# Changing a helical minibinder against a Burkholderiaceae pseudouridine synthase

The surface this binder covers on the target, a pseudouridine synthase from Burkholderiaceae, is made mostly of loops. They present proline, valine, glutamine and aromatic side chains, while nearby strands supply an arginine and a lysine. The 64-residue minibinder lays two helices across this patch.

Target sequence, possibly a single domain of the enzyme: MTILLHKPVGFVSGQAEDGYEPAVTLVTGDNHWDGDRSGIRFSAQHLRTLAPAGRLDIDSTGLLVLTQDGRVAKQLIGESSDIDKEYLVRVTYGDVETEVDQHFPADLLAKLCHGLSLDDVPLKPAEVSWQNGEQLRFVLREGKKRQIRRMCELVGLHVVGLKRVRMGRVMLGALPQGQWRYLSADEGF

Starting binder: MSEAERRAERRALLREMLREVNRYEEQGNEAAAEAVEDMIIAMFRNPEKAPAVRALLRRAQRRQ

Predicted starting complex, target first:
Amino acid sequence: MTILLHKPVGFVSGQAEDGYEPAVTLVTGDNHWDGDRSGIRFSAQHLRTLAPAGRLDIDSTGLLVLTQDGRVAKQLIGESSDIDKEYLVRVTYGDVETEVDQHFPADLLAKLCHGLSLDDVPLKPAEVSWQNGEQLRFVLREGKKRQIRRMCELVGLHVVGLKRVRMGRVMLGALPQGQWRYLSADEGF
Amino acid sequence: MSEAERRAERRALLREMLREVNRYEEQGNEAAAEAVEDMIIAMFRNPEKAPAVRALLRRAQRRQ
């Protein structure tokens, strides 16, 4: 089975560390979203040996995929994976906390799309655009450690909220924080 | 109070905080949602401060 979790802040994607619990501990019968329309009847065997297929930071929220299926894991995080991921990123720019889109230089927005390096390695091109006055949309095809936060710092932005809303063709949708659903048989990344 | 009882209390508080986060997000109130998310982080970083976090949550709820 493949599980979609809306990960809240305060959970690690992998093994427990420093008082933070693994996100998989939220995947319980009590946290199964009532809006799940997969038609899959819950079974405790569906939750055995779930592994994360893509990570989110402790201070990030949004779509975390947990799967029993190695083919799904390979598709999402394998070396040849070309799956894009979409994030909504709330930011400030120095003392500017509202209408940031009107104060942030267009040439620095262009740098977020292309031309940045992390750890002396050029980043792949990204899609970056304003969704509203304080929120950017990022689409990435890579996932270096804290990548969006580090990209933003290079151009003078400070991230105050970060949510993954899509992996490939699978959307987070209306799934509430802390709840989970099955990936439906007719869904694909 | 036992360790198991303290874990259960933190889990109950987490469920309350997530209900508030989800409610604020439904309303489009991202700043309020972030404030509760900060309480979640604070609780996990300092579990002995869970009673203070609950007091902050109750004050936020009363302002509704």
């Amino acid at each position: 089975m493949t599980i979609l979790l809306h990960k809240p802040v305060g959970f690690v994607s992998g093994q427990a560390e420093d008082g933070y619990e693994p996100a998989v501990t939220l995947v319980t019968g009590d946290n199964h979203w009532d809006g799940d329309r997969s038609g899959i009847r819950f079974s405790a065997q569906h939750l055995r040996t779930l592994a994360p297929a893509g990570r989110l930071d402790i201070d990030s929220t949004g779509l975390l995929v947990l799967t029993q299926d190695g083919r799904v894991a390979k598709q999402l995080i394998g070396e040849s994976s070309d799956i894009d991921k979409e994030y909504l990123v709330r930011v400030t720019y120095g003392d500017v906390e509202t209408e940031v889109d009107q104060h942030f230089p267009a040439d620095l927005l262009a740098k977020l799309c292309h031309g940045l390096s992390l750890d002396d390695v050029p980043l792949k091109p990204a899609e970056v655009s304003w969704q509203n006055g304080e929120q950017l949309r990022f689409v990435l095809r890579e996932g270096k450690k804290r990548q969006i936060r580090r990209m933003c710092e290079l151009v003078g932005l400070h991230v105050v909220g970060l949510k993954r809303v899509r992996m490939g063709r699978v959307m987070l949708g209306a799934l509430p924080q802390g709840q989970w659903r099955y990936l439906s048989a007719d869904e694909g990344f | 109070m036992s360790e198991a009882e303290r874990r259960a209390e933190r889990r109950a508080l987490l469920r309350e905080m997530l209900r508030e986060v989800n409610r604020y997000e439904e309303q489009g109130n991202e700043a309020a949602a972030e404030a509760v998310e900060d309480m979640i982080i604070a609780m996990f970083r300092n579990p002995e401060k869970a009673p203070a976090v609950r007091a902050l949550l109750r004050r936020a709820q009363r302002r509704q």

On the binder's first helix, L14 and L18 meet target F11 and P8, and N22 and E25 reach target Q177. On its second helix, E34 pairs with target R90, then E37, I40 and I41 gather around target V9, and F44 and R45 meet target Y20.

All structures and binding changes here come from a computational model, with nothing measured. Each change is made to the working design, meaning the best so far, and compared with it.

## R45W

Following R45W, predicted binding to the target is sharply reduced. Binder R45, on the second helix, hydrogen bonds to target Y20. With tryptophan there, the model cannot place the binder reliably. A bulky, rigid ring may fit poorly where a flexible chain sat, but there are no new contacts to check that against.

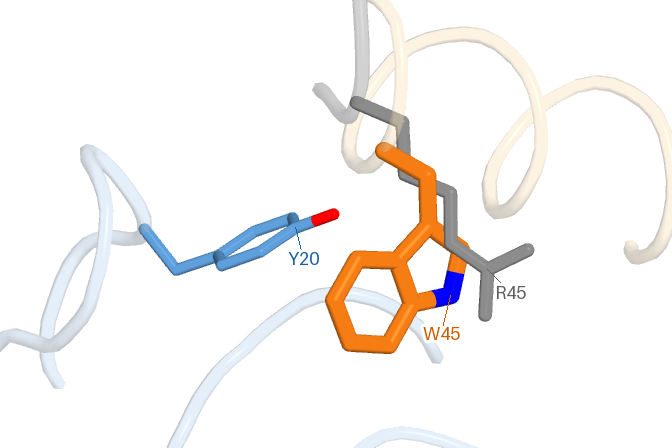
R45W beside target Y20, with the old side chain in gray, the new one in orange and target residues in blue. The close-ups each come from a single predicted structure, whose polar contacts are dashed; some don't hold up in repeat predictions, and the text doesn't count them.

## N22V

By the model's reckoning, the N22V variant is a much weaker binder than the working design. From the first helix, N22 rests against target P176 and Q177 and hydrogen bonds to the Q177 backbone. Valine keeps only the packing with Q177. The binder also shifts, gaining contacts with target E21 and F11 but breaking the salt bridge from its E25 to target K163. The asparagine amide probably helps hold the helix in register.

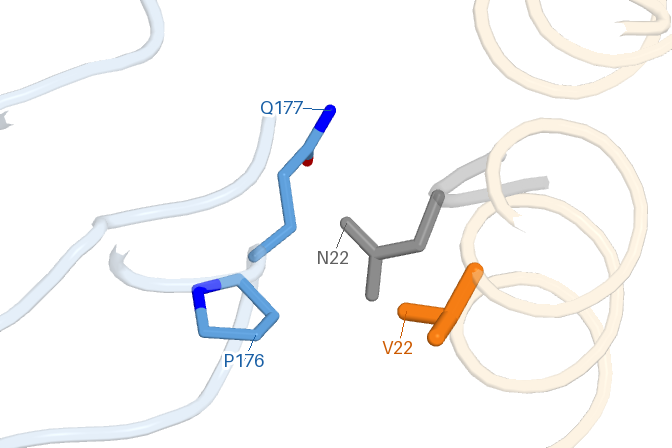
N22V with target P176 and Q177.

## R45K

In terms of binding the target, R45K is predicted to leave the binder on par with the working design. Lysine gives up the hydrogen bond and only grazes target Y20, while binder E30 gains contact with target R90. That hydrogen bond looks dispensable, so tryptophan's problem is more likely its shape or lack of charge. R45 stays.

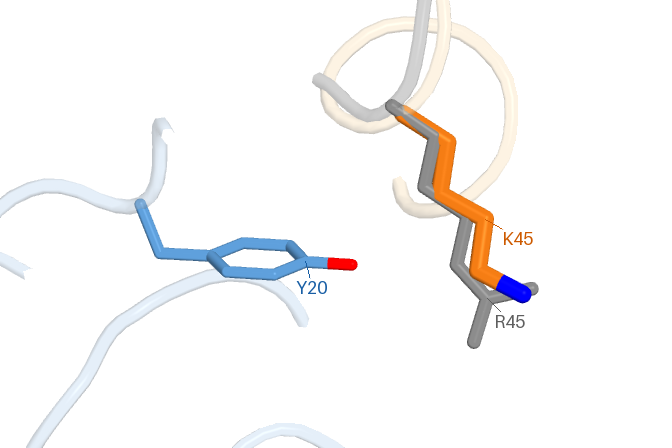
R45K next to target Y20.

## F44I

With F44I, modelled binding is essentially unaltered. On the second helix, F44 covers target G10, F11 and Y20, whereas isoleucine meets Y20 and I58. The binder repositions, and its L14 moves from target F11 to Y20. The new packing seems to offset what is lost, and F44 is retained.

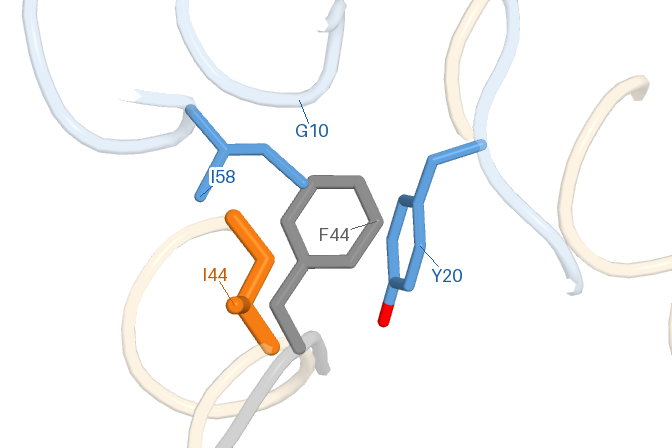
F44I with target G10, Y20 and I58, the old binder overlaid on the new pose.

## E34W

The model rates the E34W variant a weaker binder than the working design. Binder E34 lies against target R90 and V160 and forms a salt bridge with that arginine. Tryptophan contacts target R90, E134 and Q135 but has no charge to offer. Binder D38 picks up a bridge to R90, apparently too little to compensate, and contacts with target Q177, V9 and F11 are lost elsewhere.

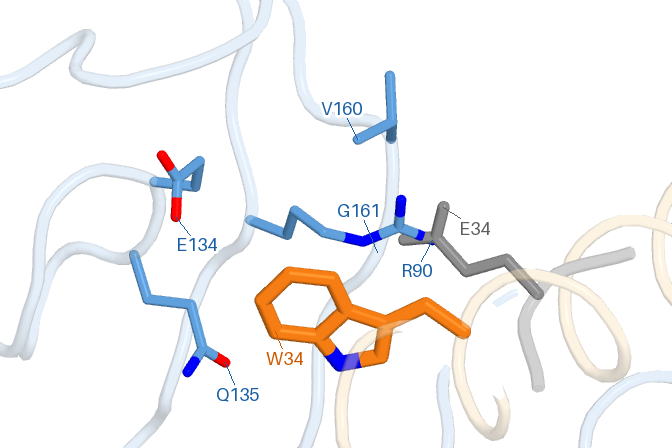
E34W among target R90, E134, Q135, V160 and G161.

## I41T

As far as binding goes, I41T is expected to make the binder far inferior to the working design. Binder I41 presses against target V9, which the smaller, more polar threonine hardly reaches. No other contact changes, pointing to lost hydrophobic packing as the likely cause.

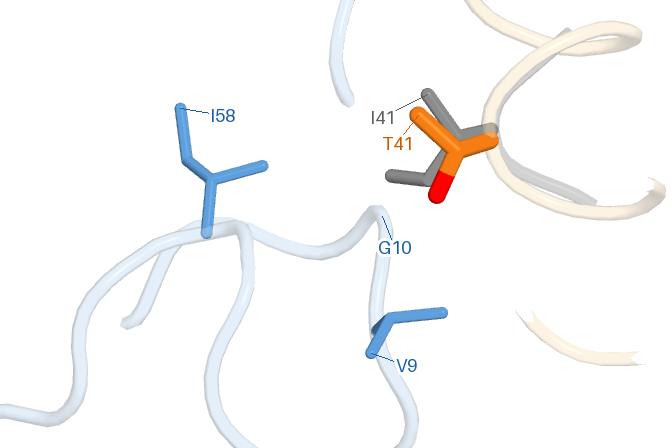
I41T with target V9, G10 and I58.

## L18M

After L18M, computed binding drops steeply. L18, on the binder's first helix, sits against target P8, and the methionine variant has no dependable bound arrangement. Both side chains are hydrophobic, so the proline may need leucine's compact, branched shape, though no new contacts are available to confirm this.

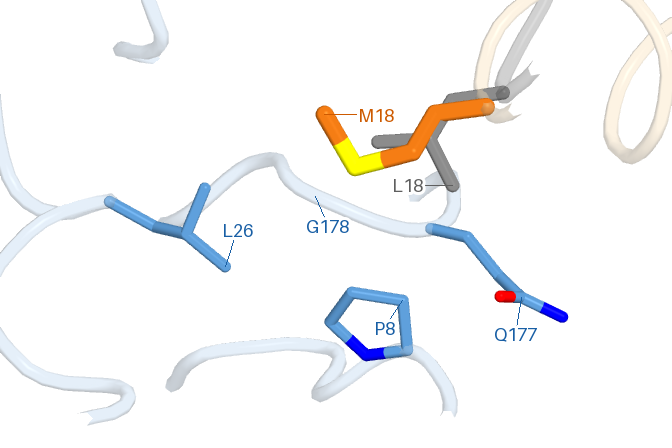
L18M with target P8, L26, Q177 and G178.

## E34V

According to the model, the E34V variant binds more weakly than the working design. Valine loses the salt bridge and scarcely meets target R90 or V160. Binder E30 bridges to R90 instead, and binder I41 reaches target D59, without making up the difference. Taken with tryptophan, this suggests that position 34 itself needs a negative charge.

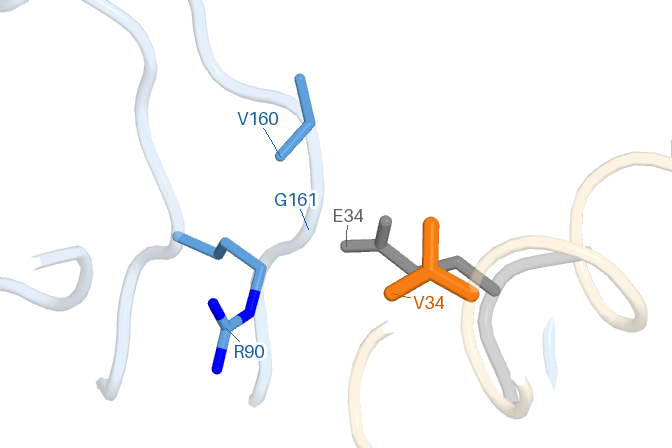
E34V near target R90, V160 and G161.

## I41K

For target binding, I41K makes the binder inferior to the working design in the prediction. Like isoleucine, lysine lies against target V9, presumably through its hydrocarbon stem, which could explain why it costs less than threonine. The contacts do not explain the remaining loss, although a charge beside a nonpolar patch may be unfavorable.

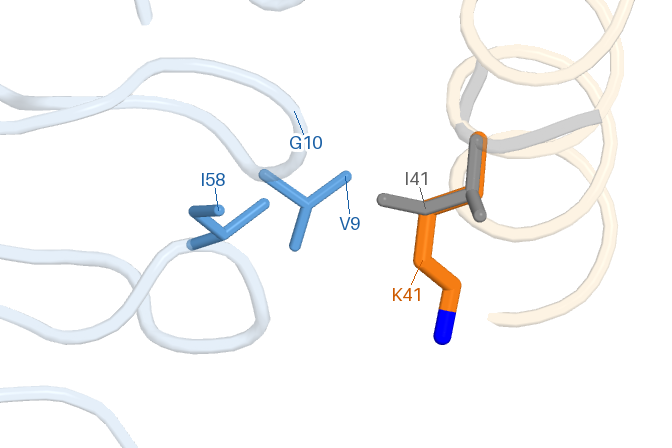
I41K with target V9, G10 and I58.

## E37Y

Following E37Y, predicted binding is greatly reduced. E37, on the binder's second helix, both touches target V9 and hydrogen bonds to target Q177. The tyrosine variant yields no trustworthy placement, so crowding by the ring is only a plausible guess.

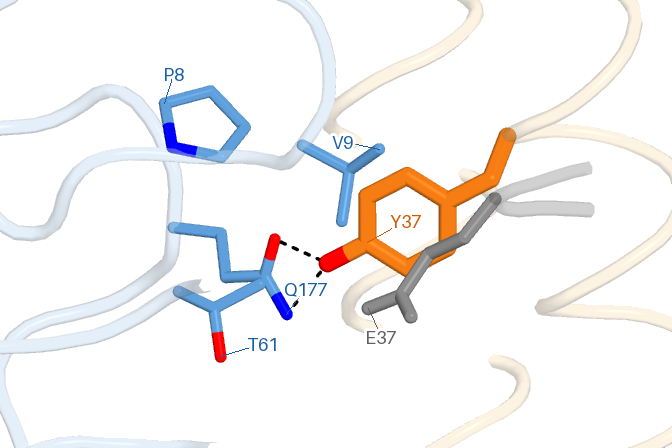
E37Y among target P8, V9, T61 and Q177.

## E34D

By the model's estimate, the E34D variant is a stronger binder than the working design. Aspartate, shorter by a methylene, gives up glutamate's packing against target R90 and V160 but keeps the salt bridge. Binder E30 now also lies against R90 and pairs with its charge, while binder R11 loses its bridge to target E21. The shorter acid may let both carboxylates share the arginine. E34D is carried into the working design.

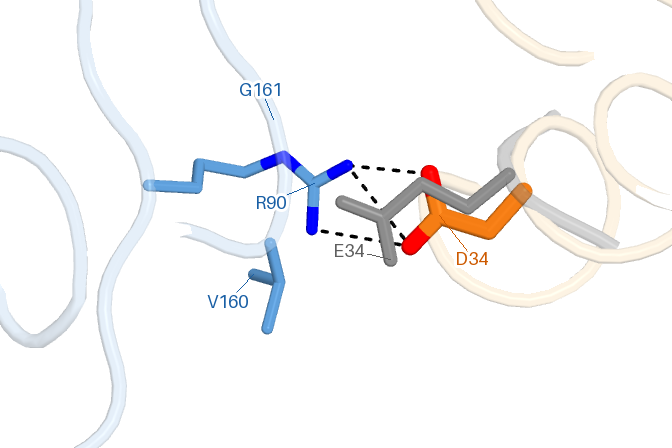
E34D with target R90, V160 and G161.

## A33Y

In terms of predicted binding, A33Y makes the binder superior to the working design. A33, on the second helix, has no consistent contact with the target, whereas tyrosine is long enough to hydrogen bond to target Q177. Binder E25 and E37 lose their hydrogen bonds to that glutamine, but binder V21 now nestles against it and binder R45 against target Y20. The benefit probably reflects this whole rearrangement. The working design becomes E34D+A33Y.

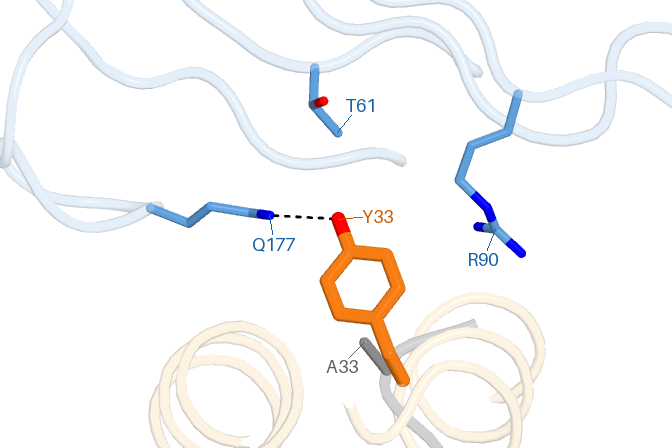
A33Y with target T61, R90 and Q177.

## I40T

With I40T, modelled binding falls a long way. Binder I40 is part of the second helix's cover over target V9, and with threonine the model finds no convincing way to seat the binder. As at position 41, a smaller side chain bearing a hydroxyl seems ill suited to this nonpolar spot.

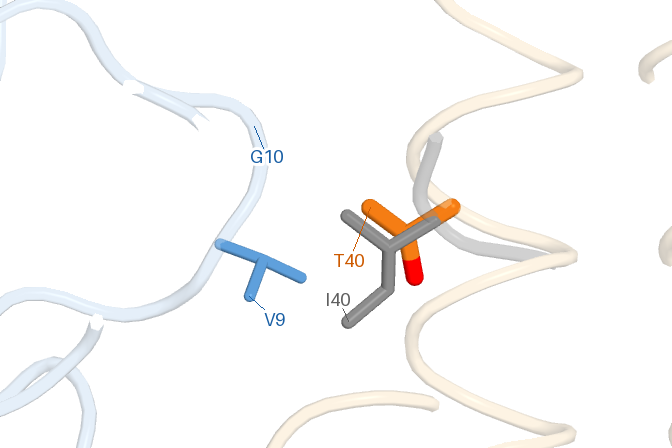
I40T near target V9 and G10, the variant overlaid on the earlier design's pose.

## F44A

The model judges the F44A variant about as good a binder as the working design. Here binder F44 spans target G10, F11, Y20 and E21. Alanine retains only G10 and Y20, and binder R45 loses its packing with Y20. Together with the isoleucine result, this suggests that the ring adds little net binding despite its broad reach. The change is not kept.

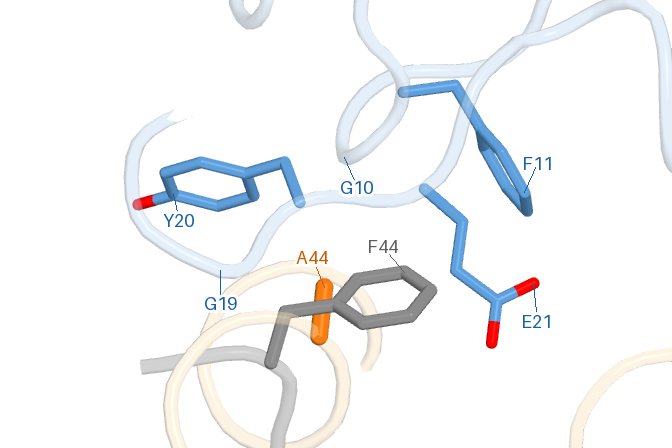
F44A with target G10, F11, G19, Y20 and E21.

## I41M

As for binding the target, I41M is expected to leave the binder level with the working design. Methionine preserves isoleucine's contact with target V9 and extends to target Y20 and I58. An uncharged, hydrophobic chain that reaches V9 appears sufficient, with the extra contacts perhaps offset by the cost of ordering a flexible side chain. I41 remains.

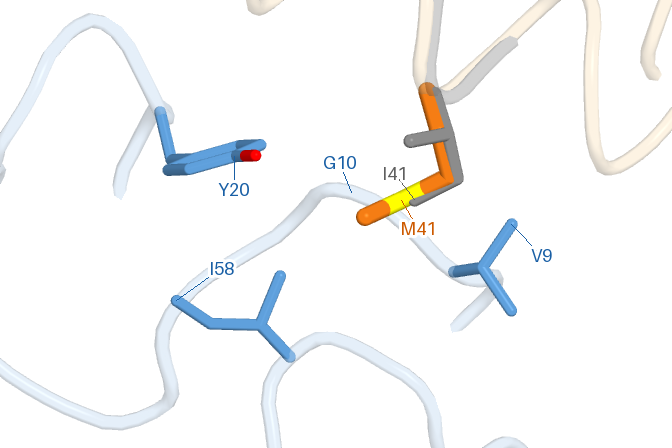
I41M with target V9, G10, Y20 and I58.

## E25K

After E25K, computed binding is severely reduced. On the first helix, E25 forms a salt bridge with target K163, while lysine makes no lasting target contact, plausibly because the like charges repel. The binder shifts, pulling its E30 off target R90 and its E37 off target V9. New bonds from binder D38 to target R90 and binder E37 to target Q177 do not compensate.

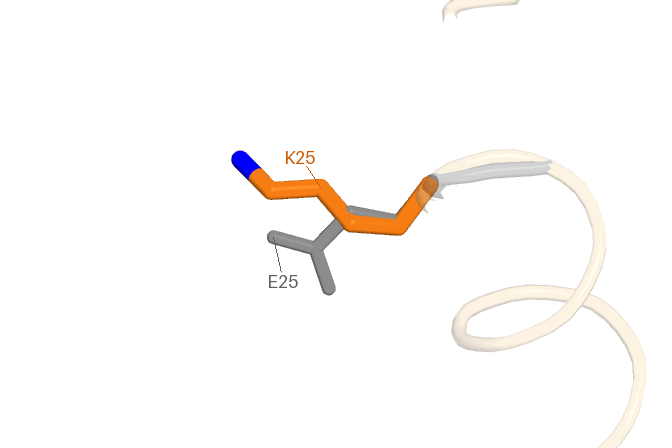
E25K with the old binder overlaid on the new pose and no target residue near enough to draw.

## The resulting design

The best design overall is E34D+A33Y. It is predicted to bind far better than the starting binder, and its interface is modelled with confidence.

Final sequence: MSEAERRAERRALLREMLREVNRYEEQGNEAAYDAVEDMIIAMFRNPEKAPAVRALLRRAQRRQ

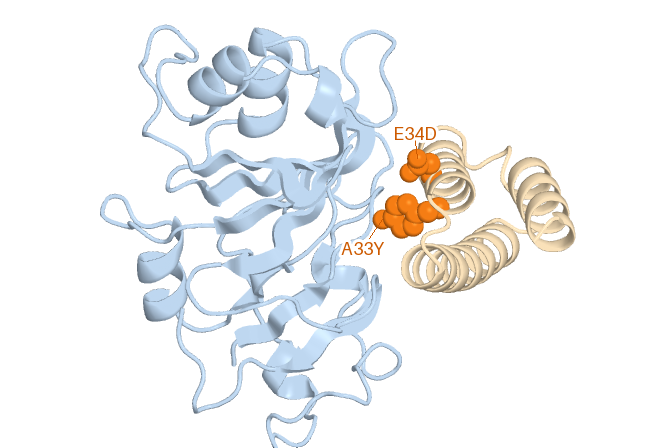
The final complex, with the target in pale blue, the binder in pale orange and the side chains changed by E34D+A33Y as orange spheres.

## What this target wants from a binder

The predictions favor hydrophobic cover for target P8 and V9, supplied by leucine at binder position 18, isoleucine at 40, and isoleucine or methionine at 41. They argue against threonine at 40 or 41, lysine at 41 and even methionine at 18.

They also favor acids opposite the target's basic strand residues. Binder E25 faces target K163, and binder D34, supported by E30, faces target R90. Reversing the charge at 25 or removing it at 34 is predicted to weaken binding.

Around target Q177, the preferred binder residues are N22 for the backbone hydrogen bond, Y33 for a further hydrogen bond, and glutamate over tyrosine at 37. Binder positions 44 and 45 look more forgiving: isoleucine or alanine serves at 44 and lysine at 45, but the predictions weigh heavily against tryptophan at 45.